# Substitutions in a minibinder against RNA 2',3'-cyclic phosphodiesterase

The target is RNA 2',3'-cyclic phosphodiesterase from Paracoccaceae.

Target sequence: MRSFLALPLPDDLAAQLAGFAGRLRVGRAMPEENIHLTLAFLGEQPVQALEDLNTELEVWRAPPATVDLAGLITMGGVVPSVLALKADGVDALHNQVKQVIRRAGITLPHRRFRGHVTLARLPHTPTANDAPALGRALEAHGAIRYPTVTLDTLSLYRSDLRPDGARYQRLADYPLRG

Starting binder: MFTKEERKKARAEAKRMMKEMNRKGLDITYGVVMDDPDNPNRFIFMAWDKNGRLTEPSISLARVLR

A model of the two together, with the target as the first chain:
């Protein structure tokens, strides 16, 4: 089962970000229901490993995250795969979540974490017009900033790849209470 | 937040950098200046080659503006 841990955004903010992403006309904009702040990709995991992770997360305690959403970034190397909104304030939570994942017996490859909210998926094989579209969005909106938000829920998602995009199913919620 | 004058200076420097990169054979076909998401006092120059690949996107323009 392909899965990940993320912070869902408040409904009004998710709608606002989905609307913004659609207006950019860059790549394939993320629909509102797919807007979230990803904390950890788990990749393909056995159901038992996810059940063990659920048990660990149910007893784990962490405070809500105070998050700043500001600035546009690209991710995925020299042919970027995503256009995203930069998210600050989640490094400590990410590190705690990694510890819980390890306690559940899940080993993940070491990768540098960069907090973000994906706005659009970019074409794998860009054409000559794709760079100007992305570049104009980065130039025009690169300084975009949203009010600081407190996110109080960690969620476990299932991810299914479909021809028309990824489909996410929210499997469990874990309140961040302090 | 940068002024219109500061953005104009940054674009002018990016144009000079693009010409120099092309003198060196990098085949840059498009470039823009954007606010550096990691440093509010800097711009970065984002440049694409003819194959649609980014070059080094973290080329800082802060020195041009100070």
């Amino acid at each position: 089962m392909r899965s990940f841990l993320a912070l869902p955004l408040p409904d009004d903010l998710a709608a606002q970000l989905a609307g913004f992403a659609g207006r950019l006309r860059v790549g394939r904009a993320m629909p509102e229901e797919n807007i979230h702040l990803t904390l950890a990709f788990l990749g393909e995991q056995p159901v038992q490993a996810l059940e063990d992770l659920n048990t660990e997360l149910e007893v784990w305690r962490a405070p809500p995250a105070t998050v700043d959403l500001a600035g546009l970034i690209t991710m995925g190397g020299v042919v970027p795969s995503v256009l995203a909104l930069k998210a600050d304030g989640v490094d400590a939570l990410h590190n705690q979540v990694k510890q819980v994942i390890r306690r559940a017996g899940i080993t993940l490859p070491h990768r540098r974490f960069r907090g973000h909210v994906t706005l659009a998926r970019l074409p794998h094989t860009p054409t000559a017009n794709d760079a100007p579209a992305l570049g104009r969005a980065l130039e025009a909106h690169g300084a975009i900033r949203y009010p600081t938000v407190t996110l109080d829920t960690l969620s476990l998602y299932r991810s299914d790849l479909r021809p028309d995009g990824a489909r996410y199913q929210r499997l469990a919620d874990y309140p961040l209470r302090g | 937040m940068f002024t219109k004058e500061e953005r104009k200076k940054a674009r002018a420097e990016a144009k000079r950098m693009m010409k120099e990169m092309n003198r060196k054979g990098l085949d840059i076909t498009y470039g823009v200046v954007m606010d550096d998401p990691d440093n509010p006092n800097r711009f970065i120059f984002m440049a694409w080659d003819k194959n649609g690949r980014l070059t080094e996107p973290s080329i800082s323009l802060a020195r041009v503006l100070r």

All structures and binding changes here are computed predictions, unconfirmed by measurement.

## The binder's strands and the loop facing target V78

Step 1 applies Y30V/R53S to the starting design, our first template. Binder Y30, on the first strand, rests against A131 and P132 in a target helix, while R53, in a loop, touches target V78. The variant is expected to be a much weaker binder. It has no reliable pose; both side chains shrink, so either may have lost useful contact.

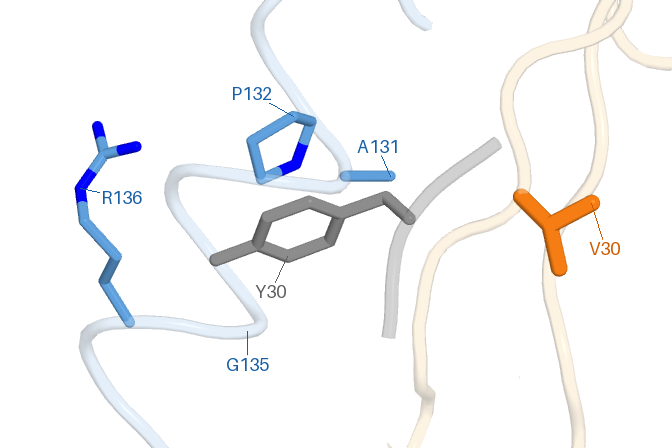
Y30V near target A131, P132, G135 and R136, with the old side chain gray, the new one orange and target residues blue. Throughout, dashed lines are the polar contacts of just the one model drawn; the discussion ignores those that don't recur across predictions.

Step 2 makes R53I alone, replacing the arginine that lies against target V78. This substitution is computed to be strongly unfavorable. No convincing complex emerges, which suggests that a branched hydrocarbon cannot stand in for arginine's reach or charge, even beside a valine.

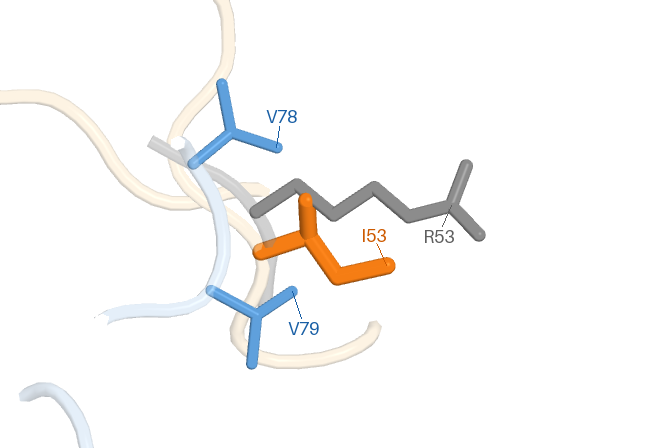
R53I beside target V78 and V79.

Step 3 introduces L54H. In the binder's loop, L54 touches target V78 and P80 and shares a backbone hydrogen bond with V78. The variant underperforms badly in silico. Its placement is uncertain, perhaps because a polar ring fits this nonpolar patch less well than leucine.

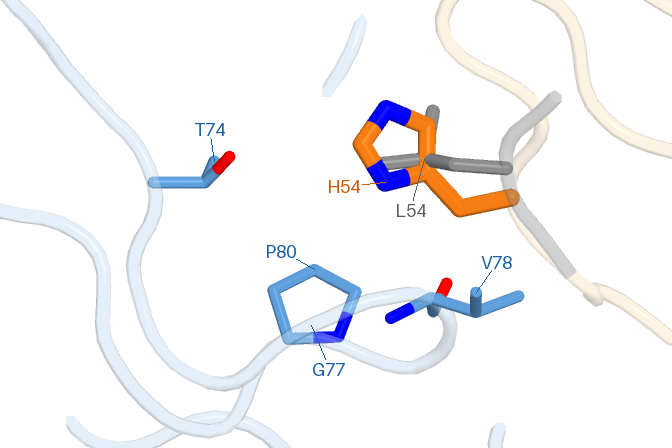
L54H near target T74, G77, V78 and P80.

In step 4, W48F alters the binder's second strand, where tryptophan covers target A131, L134 and G135. Predicted binding is far weaker. The model finds no dependable pose. Alanine and glycine leave a flat surface on the helix, which probably needs the broader ring to cover it.

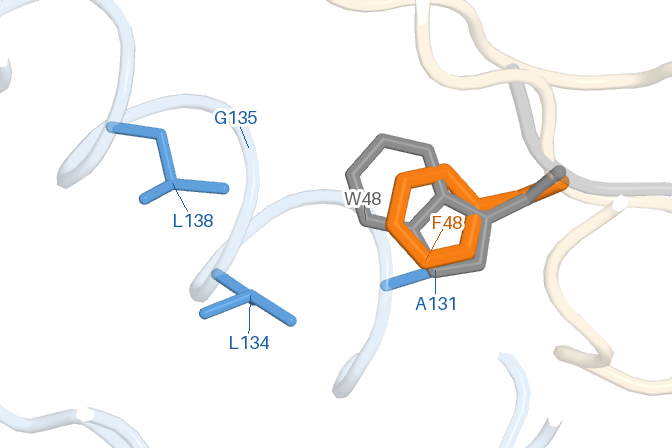
W48F against target A131, L134, G135 and L138.

## The first strand and its neighbors

Step 5 combines Y30W/V33H. Binder Y30 meets target A131 and P132, whereas V33 only grazes target E139. The pair is computed to be highly unfavorable. With no trustworthy complex to inspect, a poorly fitting tryptophan and a disturbed strand both remain possible explanations.

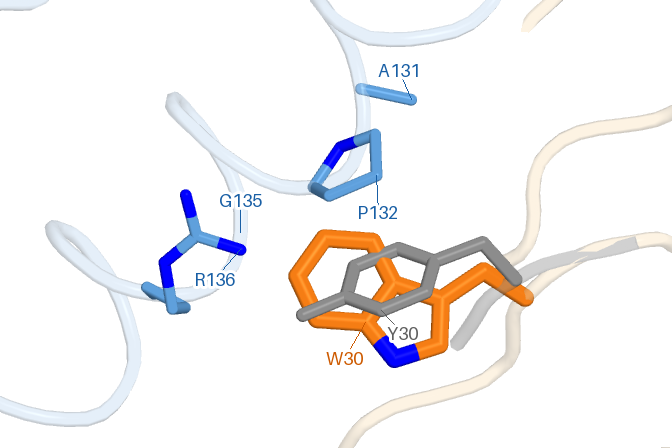
Y30W, overlaid on the template's pose, near target A131, P132, G135 and R136.

Step 6, Y30D/R53I, changes the residues touching target A131 and P132 and target V78, respectively. A much weaker binder is expected. The pose is unresolved, and since R53I had this effect alone, the step says little about aspartate.

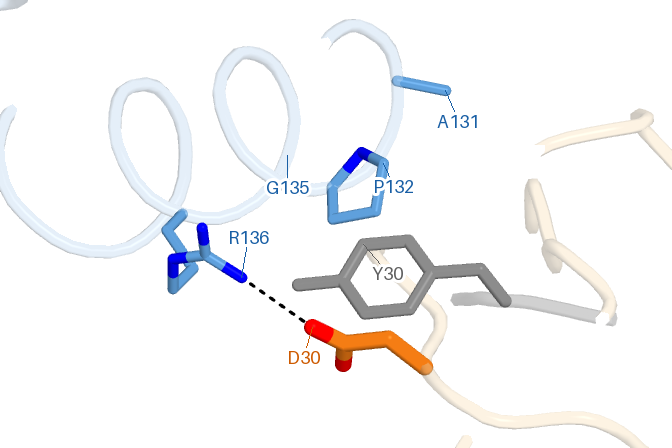
Y30D near target A131, P132, G135 and R136.

Step 7 makes V32P/D38L. Binder V32 sits against target G135 and E139, and D38, in a loop, forms salt bridges with target K86 and R114. In silico, the variant falls far short of the template. It settles into no clear pose. Proline can disrupt a strand and leucine cannot pair with positive charges, so either could be responsible.

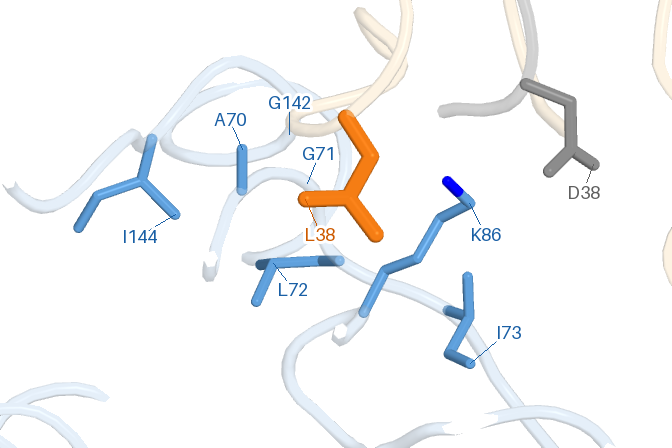
D38L, overlaid on the template's pose, near target I73, K86 and surrounding residues.

Step 8 tests V32H alone, at the same contact with target G135 and E139. The substitution is computed to be very unfavorable. No reliable arrangement is found, possibly because the close approach to the helix calls for a compact, strand-favoring residue.

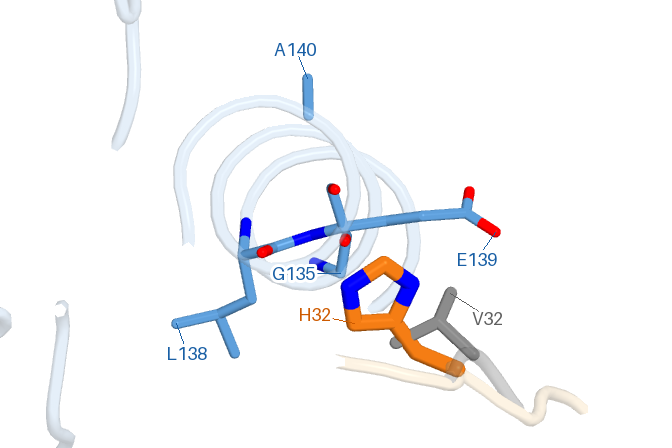
V32H, overlaid on the template's pose, beside target G135, L138, E139 and A140.

Step 9 is Y30R/M46K. Besides the tyrosine over target A131 and P132, it replaces a second-strand methionine that brushes target T74 and L138. The variant is expected to bind much more weakly. Its pose is undetermined; burying either new charge against a largely nonpolar surface could be costly.

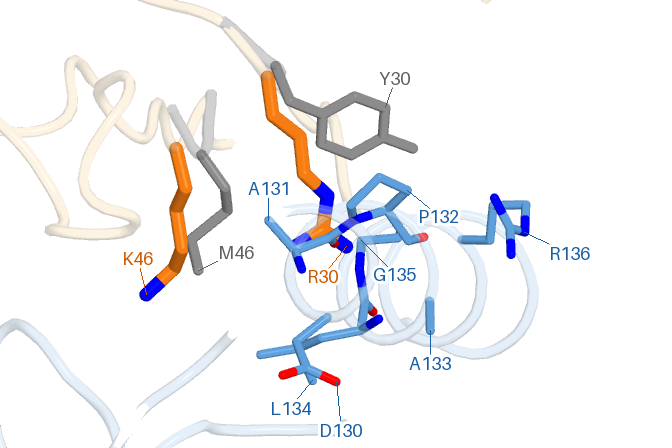
The Y30R/M46K variant, overlaid on the template's pose, near target residues D130 to R136.

Step 10 brings in V33Y/L54Y, replacing a valine at the fringe of target E139 and the leucine against target V78 and P80. This design underperforms by a wide margin in silico. No credible complex results. Position 54 may tolerate rings poorly, as L54H suggests, although V33Y could also contribute.

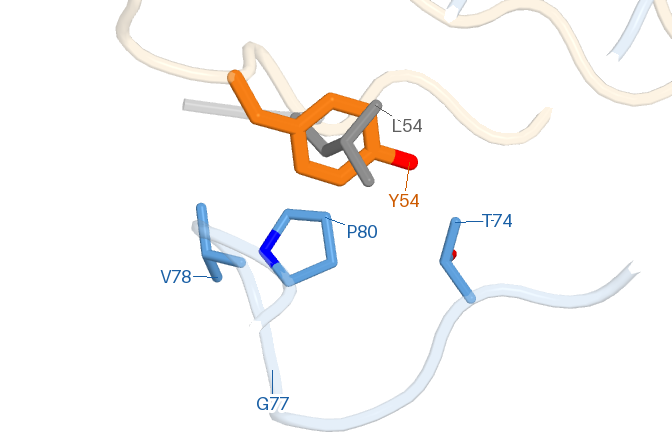
L54Y near target T74, G77, V78 and P80.

## Binder position 34 and its surroundings

Step 11 makes M34R/I59L. Binder M34 lies against target L138, while I59, on the third strand, has no persistent target contact. The variant is expected to be a stronger binder and becomes the template. R34 keeps the L138 contact and hydrogen-bonds to the backbone of target L72 and G142. Binder M46 now rests against L138 too, while L54 loses its packing with V78. Arginine plausibly suits the site by pairing a hydrocarbon stem with a hydrogen-bonding tip. L59 remains away from the target, but an indirect contribution cannot be excluded.

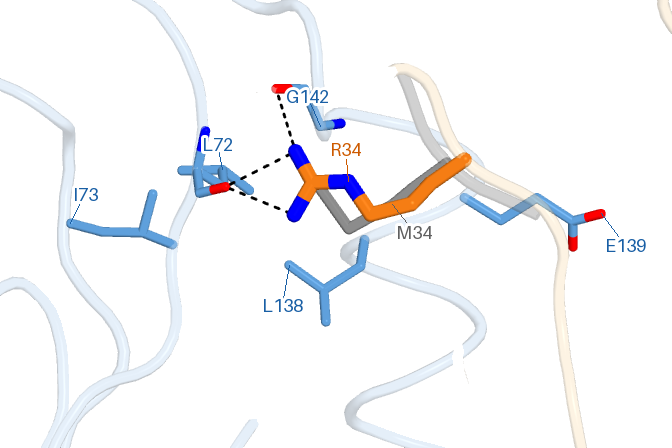
M34R among target L72, I73, L138, E139 and G142.

Step 12 applies D35L/W48Y to this template. Binder D35 lightly touches target A143, and W48 spans target A131, L134 and G135. The combination is computed to be strongly unfavorable. The binder cannot be placed with confidence. A smaller ring at 48 recalls W48F, though the share of D35L is unknown.

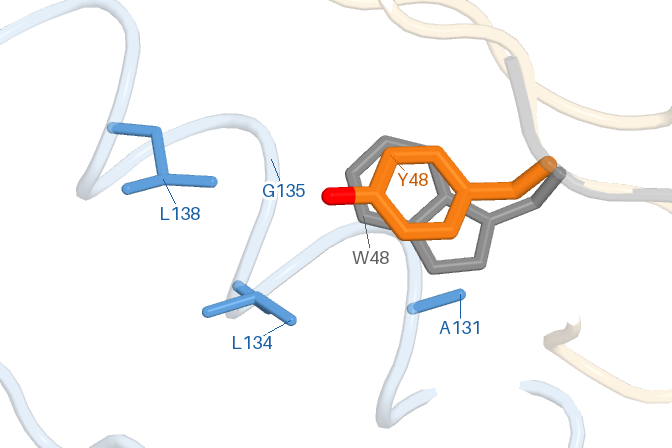
W48Y against target A131, L134, G135 and L138.

Step 13, R34V, replaces the arginine that touches target L138 and bonds to the L72 and G142 backbone. Expected binding drops sharply. V34 still meets L138, and binder P37 gains contact with target K86, but the hydrogen bonds from position 34 disappear. Because L59 is retained, this supports a role for the arginine itself.

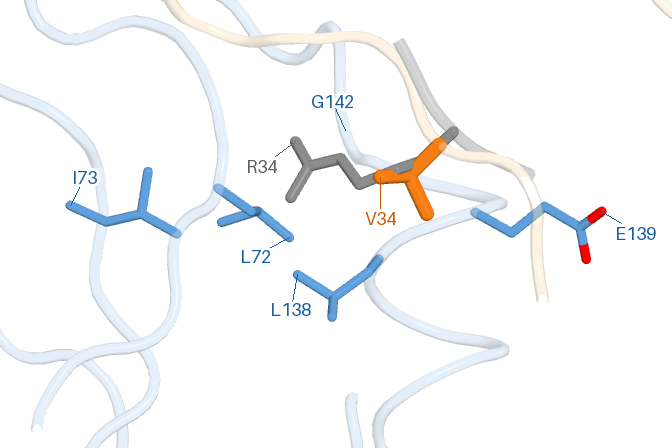
R34V among target L72, I73, L138, E139 and G142.

Step 14 pairs R34Y/M46L, changing two binder residues that lie against target L138, one of which also bonds to the target backbone. The variant greatly underperforms the template in silico. Y34 touches L138 and G142 without those hydrogen bonds, and L46 hardly reaches L138. Binder Y30 gains contact with G135 and D38 with K86, while P37 loses I73 and W48 loses G135. The missing bonds are a likely cause, though M46L may add to the loss.

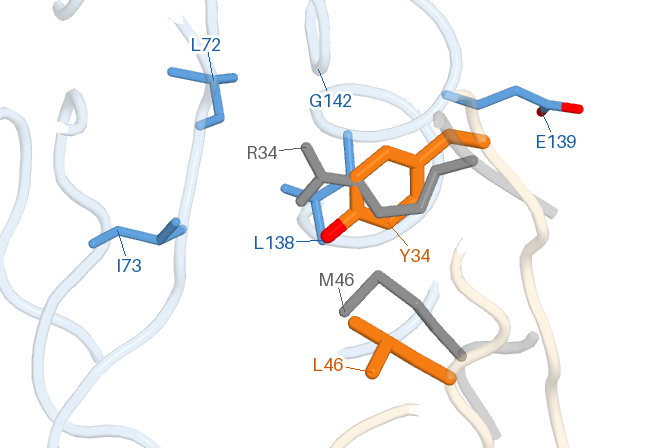
The R34Y/M46L variant near target L72, I73, L138, E139 and G142.

## The surface around target A131

Step 15 makes W48L, at the tryptophan covering target A131, L134 and G135. The result is expected to be a far weaker binder. It lacks a reliable pose, as the phenylalanine and tyrosine variants do, so hydrophobicity without tryptophan's breadth appears insufficient.

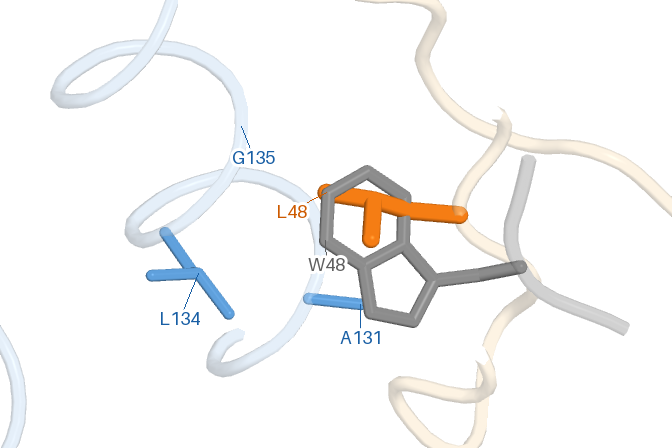
W48L against target A131, L134 and G135.

In step 16, Y30N/V33N replaces the ring over target A131 and P132 and the valine skirting target E139. These substitutions are computed to be very unfavorable together. No well-defined complex forms in the model. Asparagine offers little nonpolar surface and tends to favor strands less, which could matter at either position.

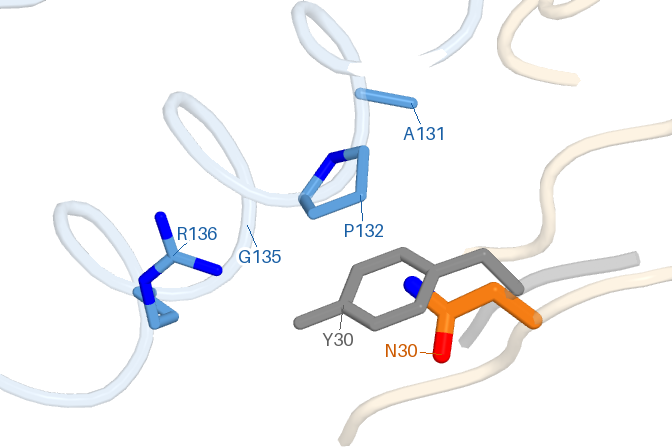
Y30N, overlaid on the template's pose, near target A131, P132, G135 and R136.

Step 17 introduces G52V in the binder's loop, where glycine makes only glancing contact with target V78 and V79. The variant outperforms the template in silico and is kept. V52 reaches target P126 and T127, and binder L54 regains its packing with V78. The added side chain probably fills open space and may help seat the loop.

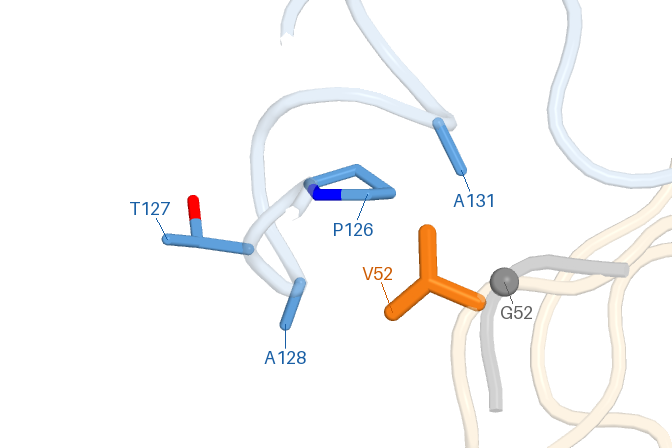
G52V near target P126, T127, A128 and A131.

## What the target wants from a binder

The best design carries M34R/G52V/I59L and is expected to be a stronger binder than the starting design.

Final binder: MFTKEERKKARAEAKRMMKEMNRKGLDITYGVVRDDPDNPNRFIFMAWDKNVRLTEPSLSLARVLR

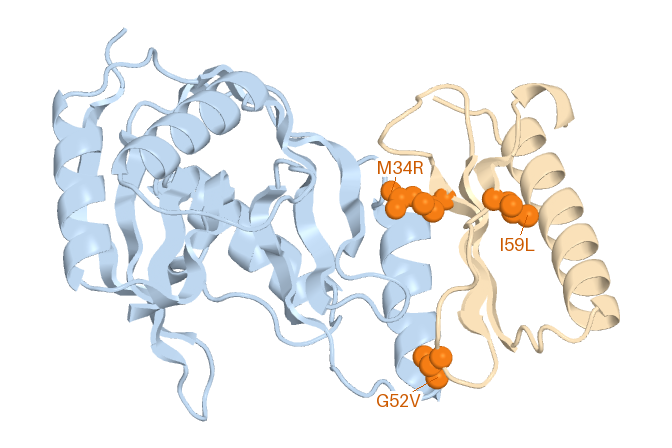
The final complex, with the target pale blue, the binder pale orange and side chains that differ from the start as orange spheres.

Along the target helix, the predictions favor tryptophan at binder position 48, covering A131, L134 and G135, and compact valine at 32, against G135. At 34 they favor arginine, which lies along target L138 and reaches the backbone of L72 and G142. In the binder's loop, they favor V52 against target P126 and T127, arginine over isoleucine at 53, and L54 against target V78 and P80.

Other binder residues complete the modelled interface: Y30 against target A131 and P132, M46 against L138, D35 against A143, and P37 against I73 and the K86 backbone. Salt bridges join binder R11 to target E139 and binder D38 to target K86 and R114. None of these residues is changed alone, so keeping them is prudent but their individual importance is unproven.

The predictions argue against smaller side chains at 48, histidine at 32 or 54, and residues at 34 that give up the hydrogen bonds to the target backbone.